Target, a HigA family addiction module antidote protein from an Acidobacteriota bacterium: MARLKPIHPGEILREEFMVPLHLNANKLALALHVPAPSIYEIVKEERGISAEMALRLGYVFGTTPDFWLNLQSEFDLRVVRNQKEAKVKNQVRPLEVHG

Starting nanobody: QVQLVESGGGSVQAGGSLRLSCAASGNTDSIKTMGWFRQAPGKEREGVAALYSYPNTTYYADSVKGRFTVSLDNAKNTVYLQMNSLKPEDTALYYCAATTRYLLRGLLSASQYDYWGQGTQVTVSA

Here is the predicted structure of the unmutated complex.
Amino acid sequence: MARLKPIHPGEILREEFMVPLHLNANKLALALHVPAPSIYEIVKEERGISAEMALRLGYVFGTTPDFWLNLQSEFDLRVVRNQKEAKVKNQVRPLEVHG
Amino acid sequence: QVQLVESGGGSVQAGGSLRLSCAASGNTDSIKTMGWFRQAPGKEREGVAALYSYPNTTYYADSVKGRFTVSLDNAKNTVYLQMNSLKPEDTALYYCAATTRYLLRGLLSASQYDYWGQGTQVTVSA
């Protein structure tokens, strides 16, 4: 059952925060003190969320920065799993470390 | 539209462990935030732990940090609360709760949650 589709952090920002709060990218960028293109690229799912952006989003929305970083990490891992997990599993074995 | 059923409660001596489960059914894809609450006799219901259904970001009350761990199995729509190093003051009726919103604040505030289970009793003897 395919329940692990990648969900870009920009989708969550757009659909769960900006839309319900009636925020457009320009207003959010002003509140974050960042250039508007940075927000446009995230909500278009063309740019990920950096640690600095996660910190800024945490302050603006009252979440922890970890919320945003965890969204990014889970997205990145799911993308890699979908593309390369079989290859990685065939190439890489656990190290045997004897004490 | 969402039903929550807790299980796993019981009696244990201080220092012991219990694992609570909360099975969600119904429109579970709409759930964004889940939490565990508890209510001791004569006290108000208090938040213990919470997490988002995606990503797995967790929050804990100070009184349980390092002892309790909340987790989610998305495939089974089940939230767990692993309780270690239990103390008599942990004795309470434990409730699972859920809401369809990503809570921005008050993740441990009962008033923020829309769906509730019936509760499971945890009793910790000295």

The site is largely helical, with hydrophobic F17, F67 and L71 among polar E16, N70, E74 and R78, plus loop residues I7 and T64. The nanobody meets it with CDR2 and CDR3. Numbering runs sequentially along each chain, and every mutation is in the binder.

All structures, and all gains and losses in binding, are computed estimates rather than measurements. Each candidate is compared with the parent sequence, the best design up to that point.

## L104→M

In CDR3, L104 rests against the target's F17. Is predicted binding lower or higher after L104→M?

Result: Higher, and the mutation is kept. Methionine reaches the target's L21 and F61 as well as F17, so its flexible chain probably fills this hydrophobic patch better. Elsewhere, the binder's T57 and R105 gain contacts, while its Y54 loses a hydrogen bond to the target's I7 backbone.

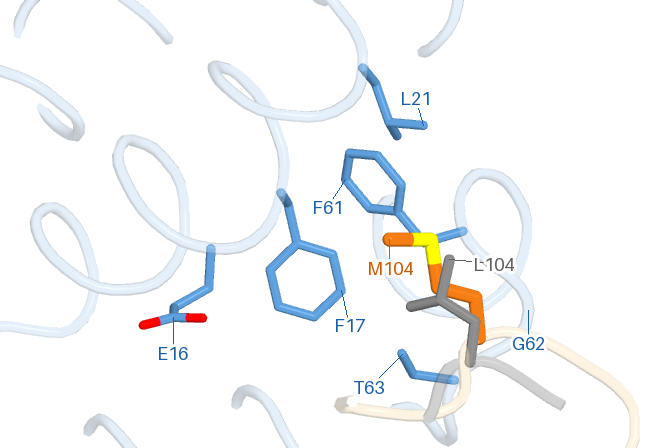
L104→M near target F17, L21 and F61, with the old side chain gray, the new one orange and target residues blue. These views use one predicted model apiece and draw its polar contacts as dashes; some don't hold up in repeat predictions, and the text doesn't count them.

## Y54→R

Y54 in CDR2 lies against the target's I7, L71, E74 and R78. Does Y54→R push the modelled affinity up or down?

Result: Down, sharply. Arginine keeps I7 and forms a salt bridge with E74, but loses L71 and R78, and contacts from the binder's T57 and R105 slip. The charge pair apparently cannot replace the ring's broad packing.

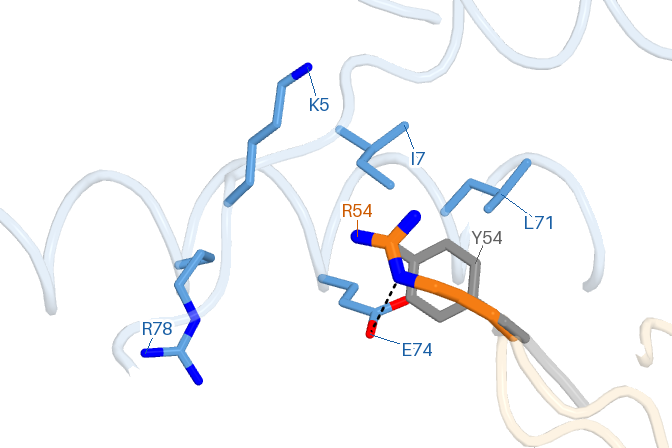
Y54→R with target I7, L71, E74 and R78.

## Y102→S

Y102 in CDR3 touches the target's E16, F17 and F67. Would Y102→S strengthen the predicted grip?

Result: No, it weakens it greatly, and no reliable binding pose emerges. Serine is probably too small to stand in for a ring against the phenylalanines.

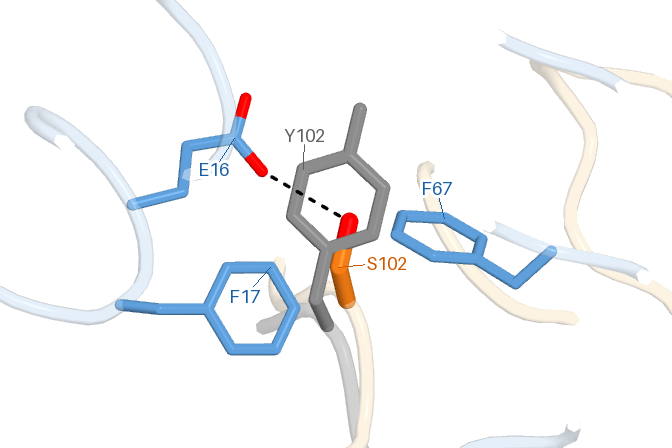
Y102→S with target E16, F17 and F67.

## L103→I

L103 in CDR3 only grazes the target's T63. Following L103→I, how does computed binding compare with the parent sequence?

Result: It is better, and I103 is carried forward. Isoleucine also just grazes T63, so the contacts do not explain the gain.

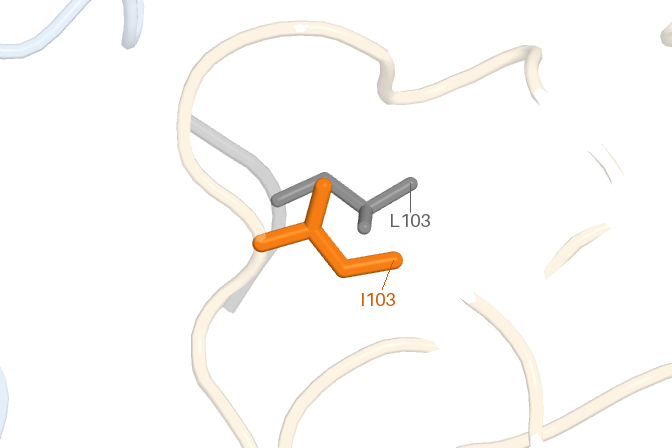
L103→I, with no target residue close enough to draw.

## I103→F

I103 has only that faint contact with the target's T63. What does I103→F do to predicted recognition?

Result: Recognition suffers badly. The ring reaches the target's F17 and L21, but the binder's M104 loses L21 and its R105 loses G62. Phenylalanine seems to compete for a patch its neighbour already fills.

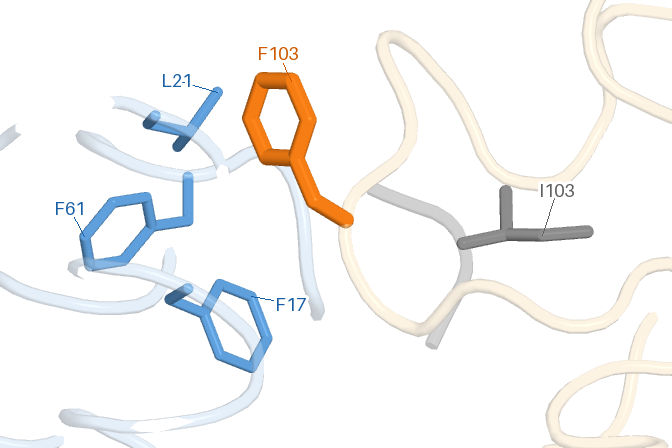
I103→F with target F17, L21 and F61.

## Y54→A

The binder's Y54 spans the target's I7, L71, E74 and R78. Is the Y54→A candidate expected to bind more weakly than the parent sequence, or more strongly?

Result: Far more weakly, with no dependable pose. A methyl group presumably leaves most of the ring's space empty.

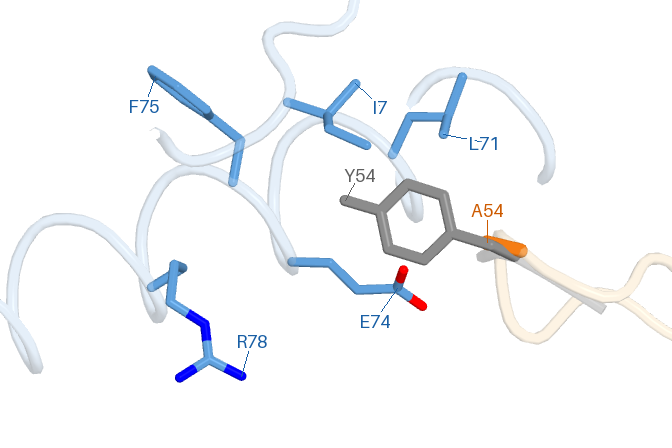
Y54→A with target I7, L71, E74 and R78.

## Y54→N

Is predicted binding lower or higher after Y54→N, which puts an amide where the ring meets the target's I7, L71, E74 and R78?

Result: Much lower. Asparagine merely brushes I7, F67, L71 and E74, and is probably too short and polar to pack here.

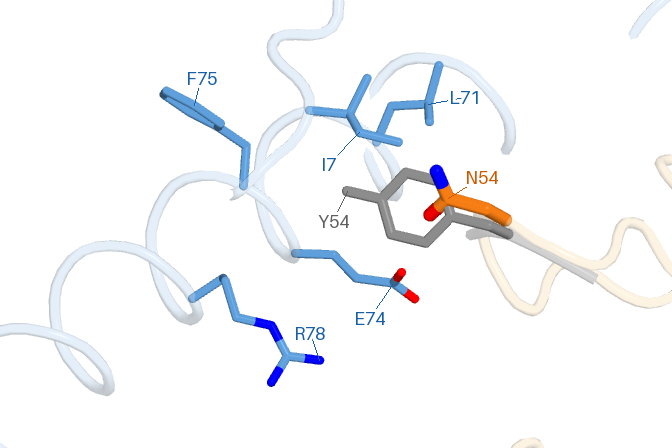
Y54→N with target I7, L71, E74 and R78.

## R105→W

R105 in CDR3 hydrogen-bonds to the backbone of the target's Y59, V60 and F61, and lies against F61 and G62. Does R105→W move the computed affinity up or down?

Result: Up, and W105 joins the parent sequence. Those hydrogen bonds go, but tryptophan still covers F61 and G62, and its backbone bonds to that of G62. A broad, flat ring may suit this surface better than a flexible charged chain.

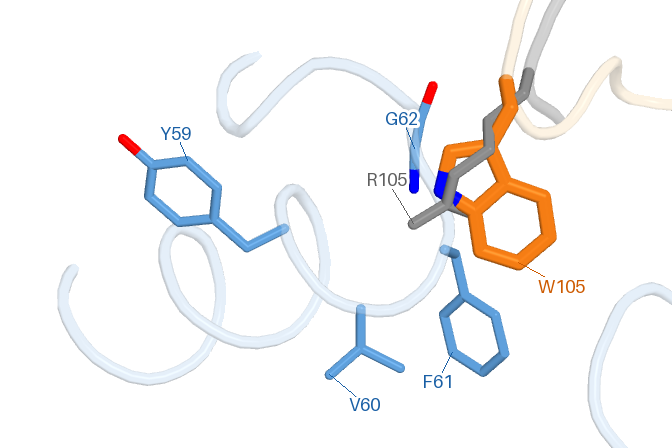
R105→W with target Y59, V60, F61 and G62.

## Y52→I

Y52 in CDR2 sits against the target's T63 and F67. Would Y52→I tighten the modelled grip?

Result: No, it loosens it. Isoleucine keeps F67 but loses T63, and the binder's T57 loses its own contact with F67. The shorter side chain seems to lack the ring's reach.

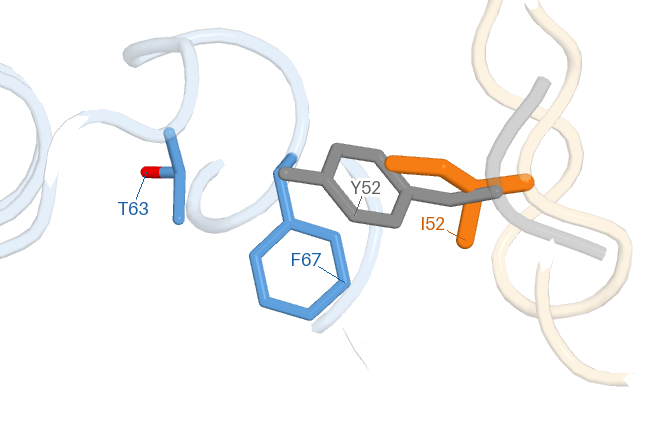
Y52→I with target T63 and F67.

## Y52→D

With Y52→D replacing the same ring against the target's T63 and F67, how does predicted binding compare with the parent sequence?

Result: It is far worse. Aspartate also keeps only F67, and probably adds the cost of placing a charge against a hydrophobic face.

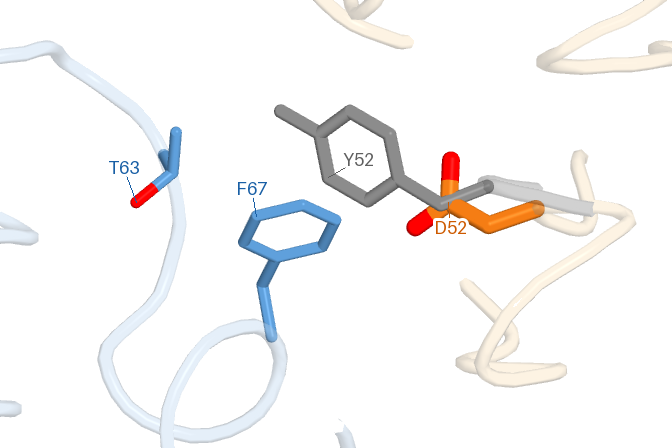
Y52→D with target T63 and F67.

## P55→L

P55 in CDR2 nestles against the target's F67, N70 and L71. How does P55→L affect computed recognition?

Result: Recognition deteriorates severely, and the binder cannot be placed with confidence. Proline's compact ring may both fit this spot and hold the loop in shape.

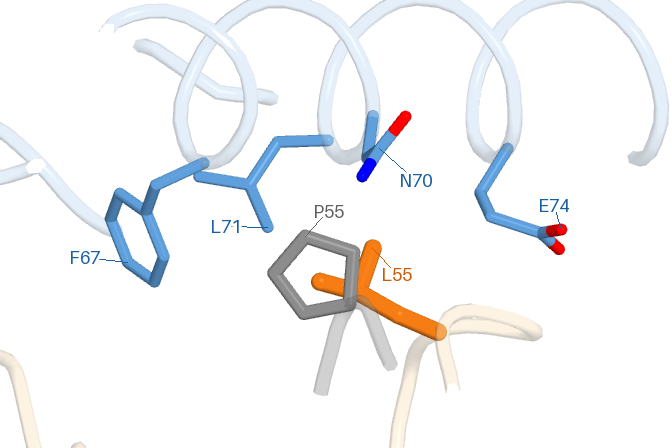
P55→L with target F67, N70 and L71.

## Y54→L

Would Y54→L, an aliphatic replacement for the ring on the target's I7, L71, E74 and R78, make predicted binding weaker or stronger?

Result: Weaker, though less drastically than arginine, alanine or asparagine. Leucine only skims I7, F67, L71 and E74. Hydrophobic bulk appears to make up part of what the ring provides.

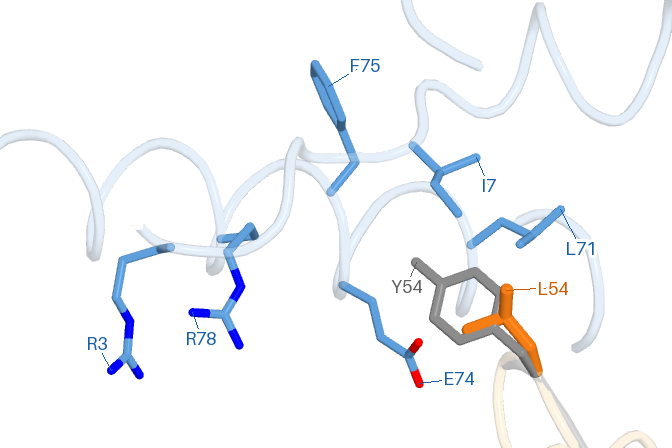
Y54→L with target I7, L71, E74 and R78.

## T57→M

T57 in CDR2 touches the target's D66 and F67 and hydrogen-bonds to N70. Is modelled binding lower or higher after T57→M?

Result: Far lower. Methionine touches the same residues but loses the hydrogen bond. The binder's Y52 also loses T63, and its W105 loses the bond to G62, suggesting that the extra bulk shifts the interface.

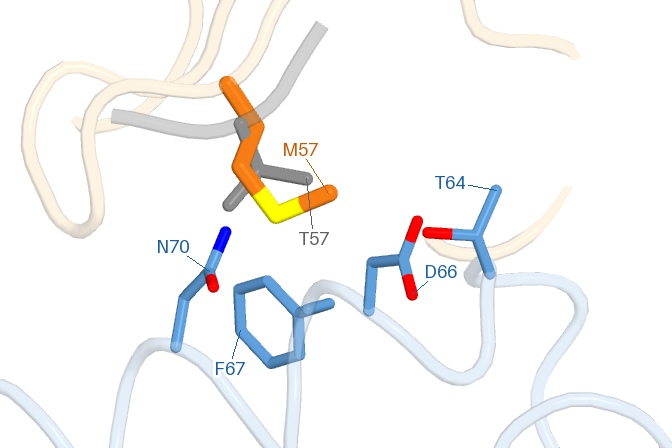
T57→M with target D66, F67 and N70.

## Y102→K

The binder's Y102 leans on the target's E16, F17 and F67. Does Y102→K send the predicted affinity up or down?

Result: Steeply down, leaving no trustworthy pose. Lysine could in principle pair with E16, but like serine it lacks the aromatic face that F17 and F67 seem to need.

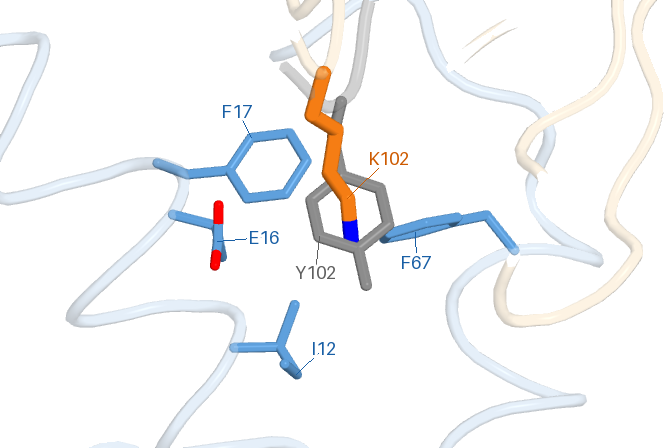
Y102→K with target E16, F17 and F67.

## P55→V

Would P55→V, at the proline touching the target's F67, N70 and L71, strengthen the computed grip?

Result: No, it weakens it greatly, and no convincing pose is found. Valine is near proline in size, so ring shape or backbone restraint probably matters more than volume.

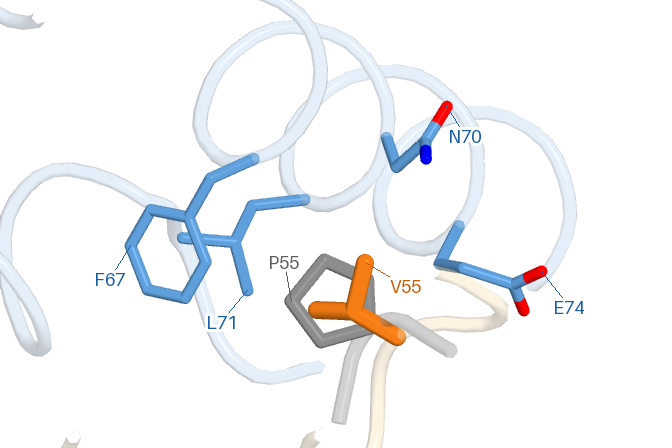
P55→V with target F67, N70 and L71.

## T57→H

T57 contacts the target's D66 and F67 and bonds to N70. Following T57→H, how does the candidate's expected binding compare with the parent sequence?

Result: It is much worse, without a reliable pose. Histidine can form hydrogen bonds but, like methionine, may be too large here.

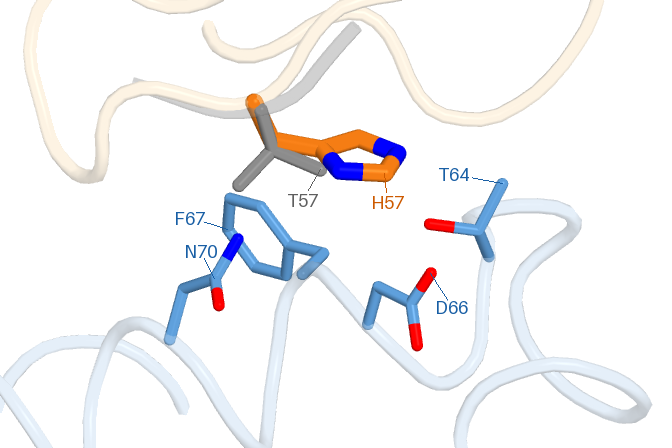
T57→H with target D66, F67 and N70.

## K32→H

K32 in CDR1 lightly touches the target's E16. What effect does K32→H have on predicted recognition?

Result: Recognition falls off sharply. Histidine makes no lasting target contact, and the binder's W105 loses its backbone bond to G62. Lost attraction to E16 may contribute, but so faint a contact does not readily explain so large a drop.

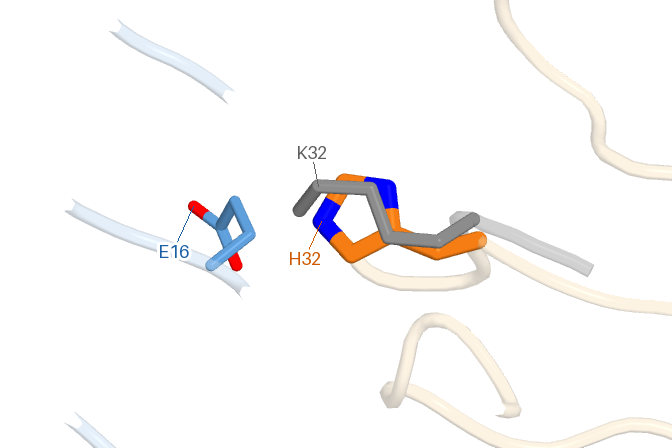
K32→H with target E16.

## N56→G

N56 in CDR2 just brushes the target's N70. Is the N56→G candidate predicted to bind more weakly than the parent sequence, or more strongly?

Result: More strongly, and the mutation is kept. Glycine makes no steady target contact, so the contacts offer no explanation. It may ease the turn between the binder's P55 and T57.

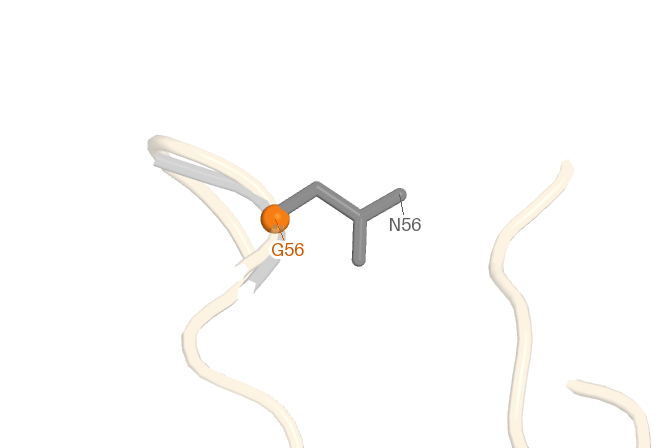
N56→G, with no target residue near enough to show.

## What the target wants

The best design carries N56→G + L103→I + L104→M + R105→W. It is predicted to bind far better than the starting nanobody, with a confidently modelled interface.

Final sequence: QVQLVESGGGSVQAGGSLRLSCAASGNTDSIKTMGWFRQAPGKEREGVAALYSYPGTTYYADSVKGRFTVSLDNAKNTVYLQMNSLKPEDTALYYCAATTRYIMWGLLSASQYDYWGQGTQVTVSA

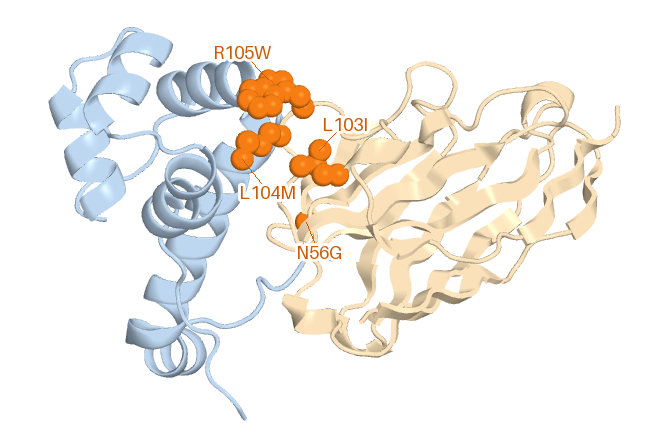
The final complex, with the target pale blue, the binder pale orange and the side chains that differ from the start as orange spheres.

The predictions favor tyrosine at three binder positions: Y52 on the target's T63 and F67, Y54 across I7, L71, E74 and R78, and Y102 on E16, F17 and F67. Beside the target's N70, they favor compact P55 and small, hydrogen-bonding T57. The binder's Y59 touches the target's T64 but is untested.

In CDR3, they favor flexible, hydrophobic M104 against the target's F17, L21 and F61, and aromatic W105 over F61 and G62. At the margins they prefer the binder's I103, G56 and K32, for less certain reasons.

They argue against trading the binder's Y52, Y54 or Y102 for smaller or charged residues, even where a salt bridge forms, and against replacing P55, enlarging T57 or crowding M104 with a ring at 103.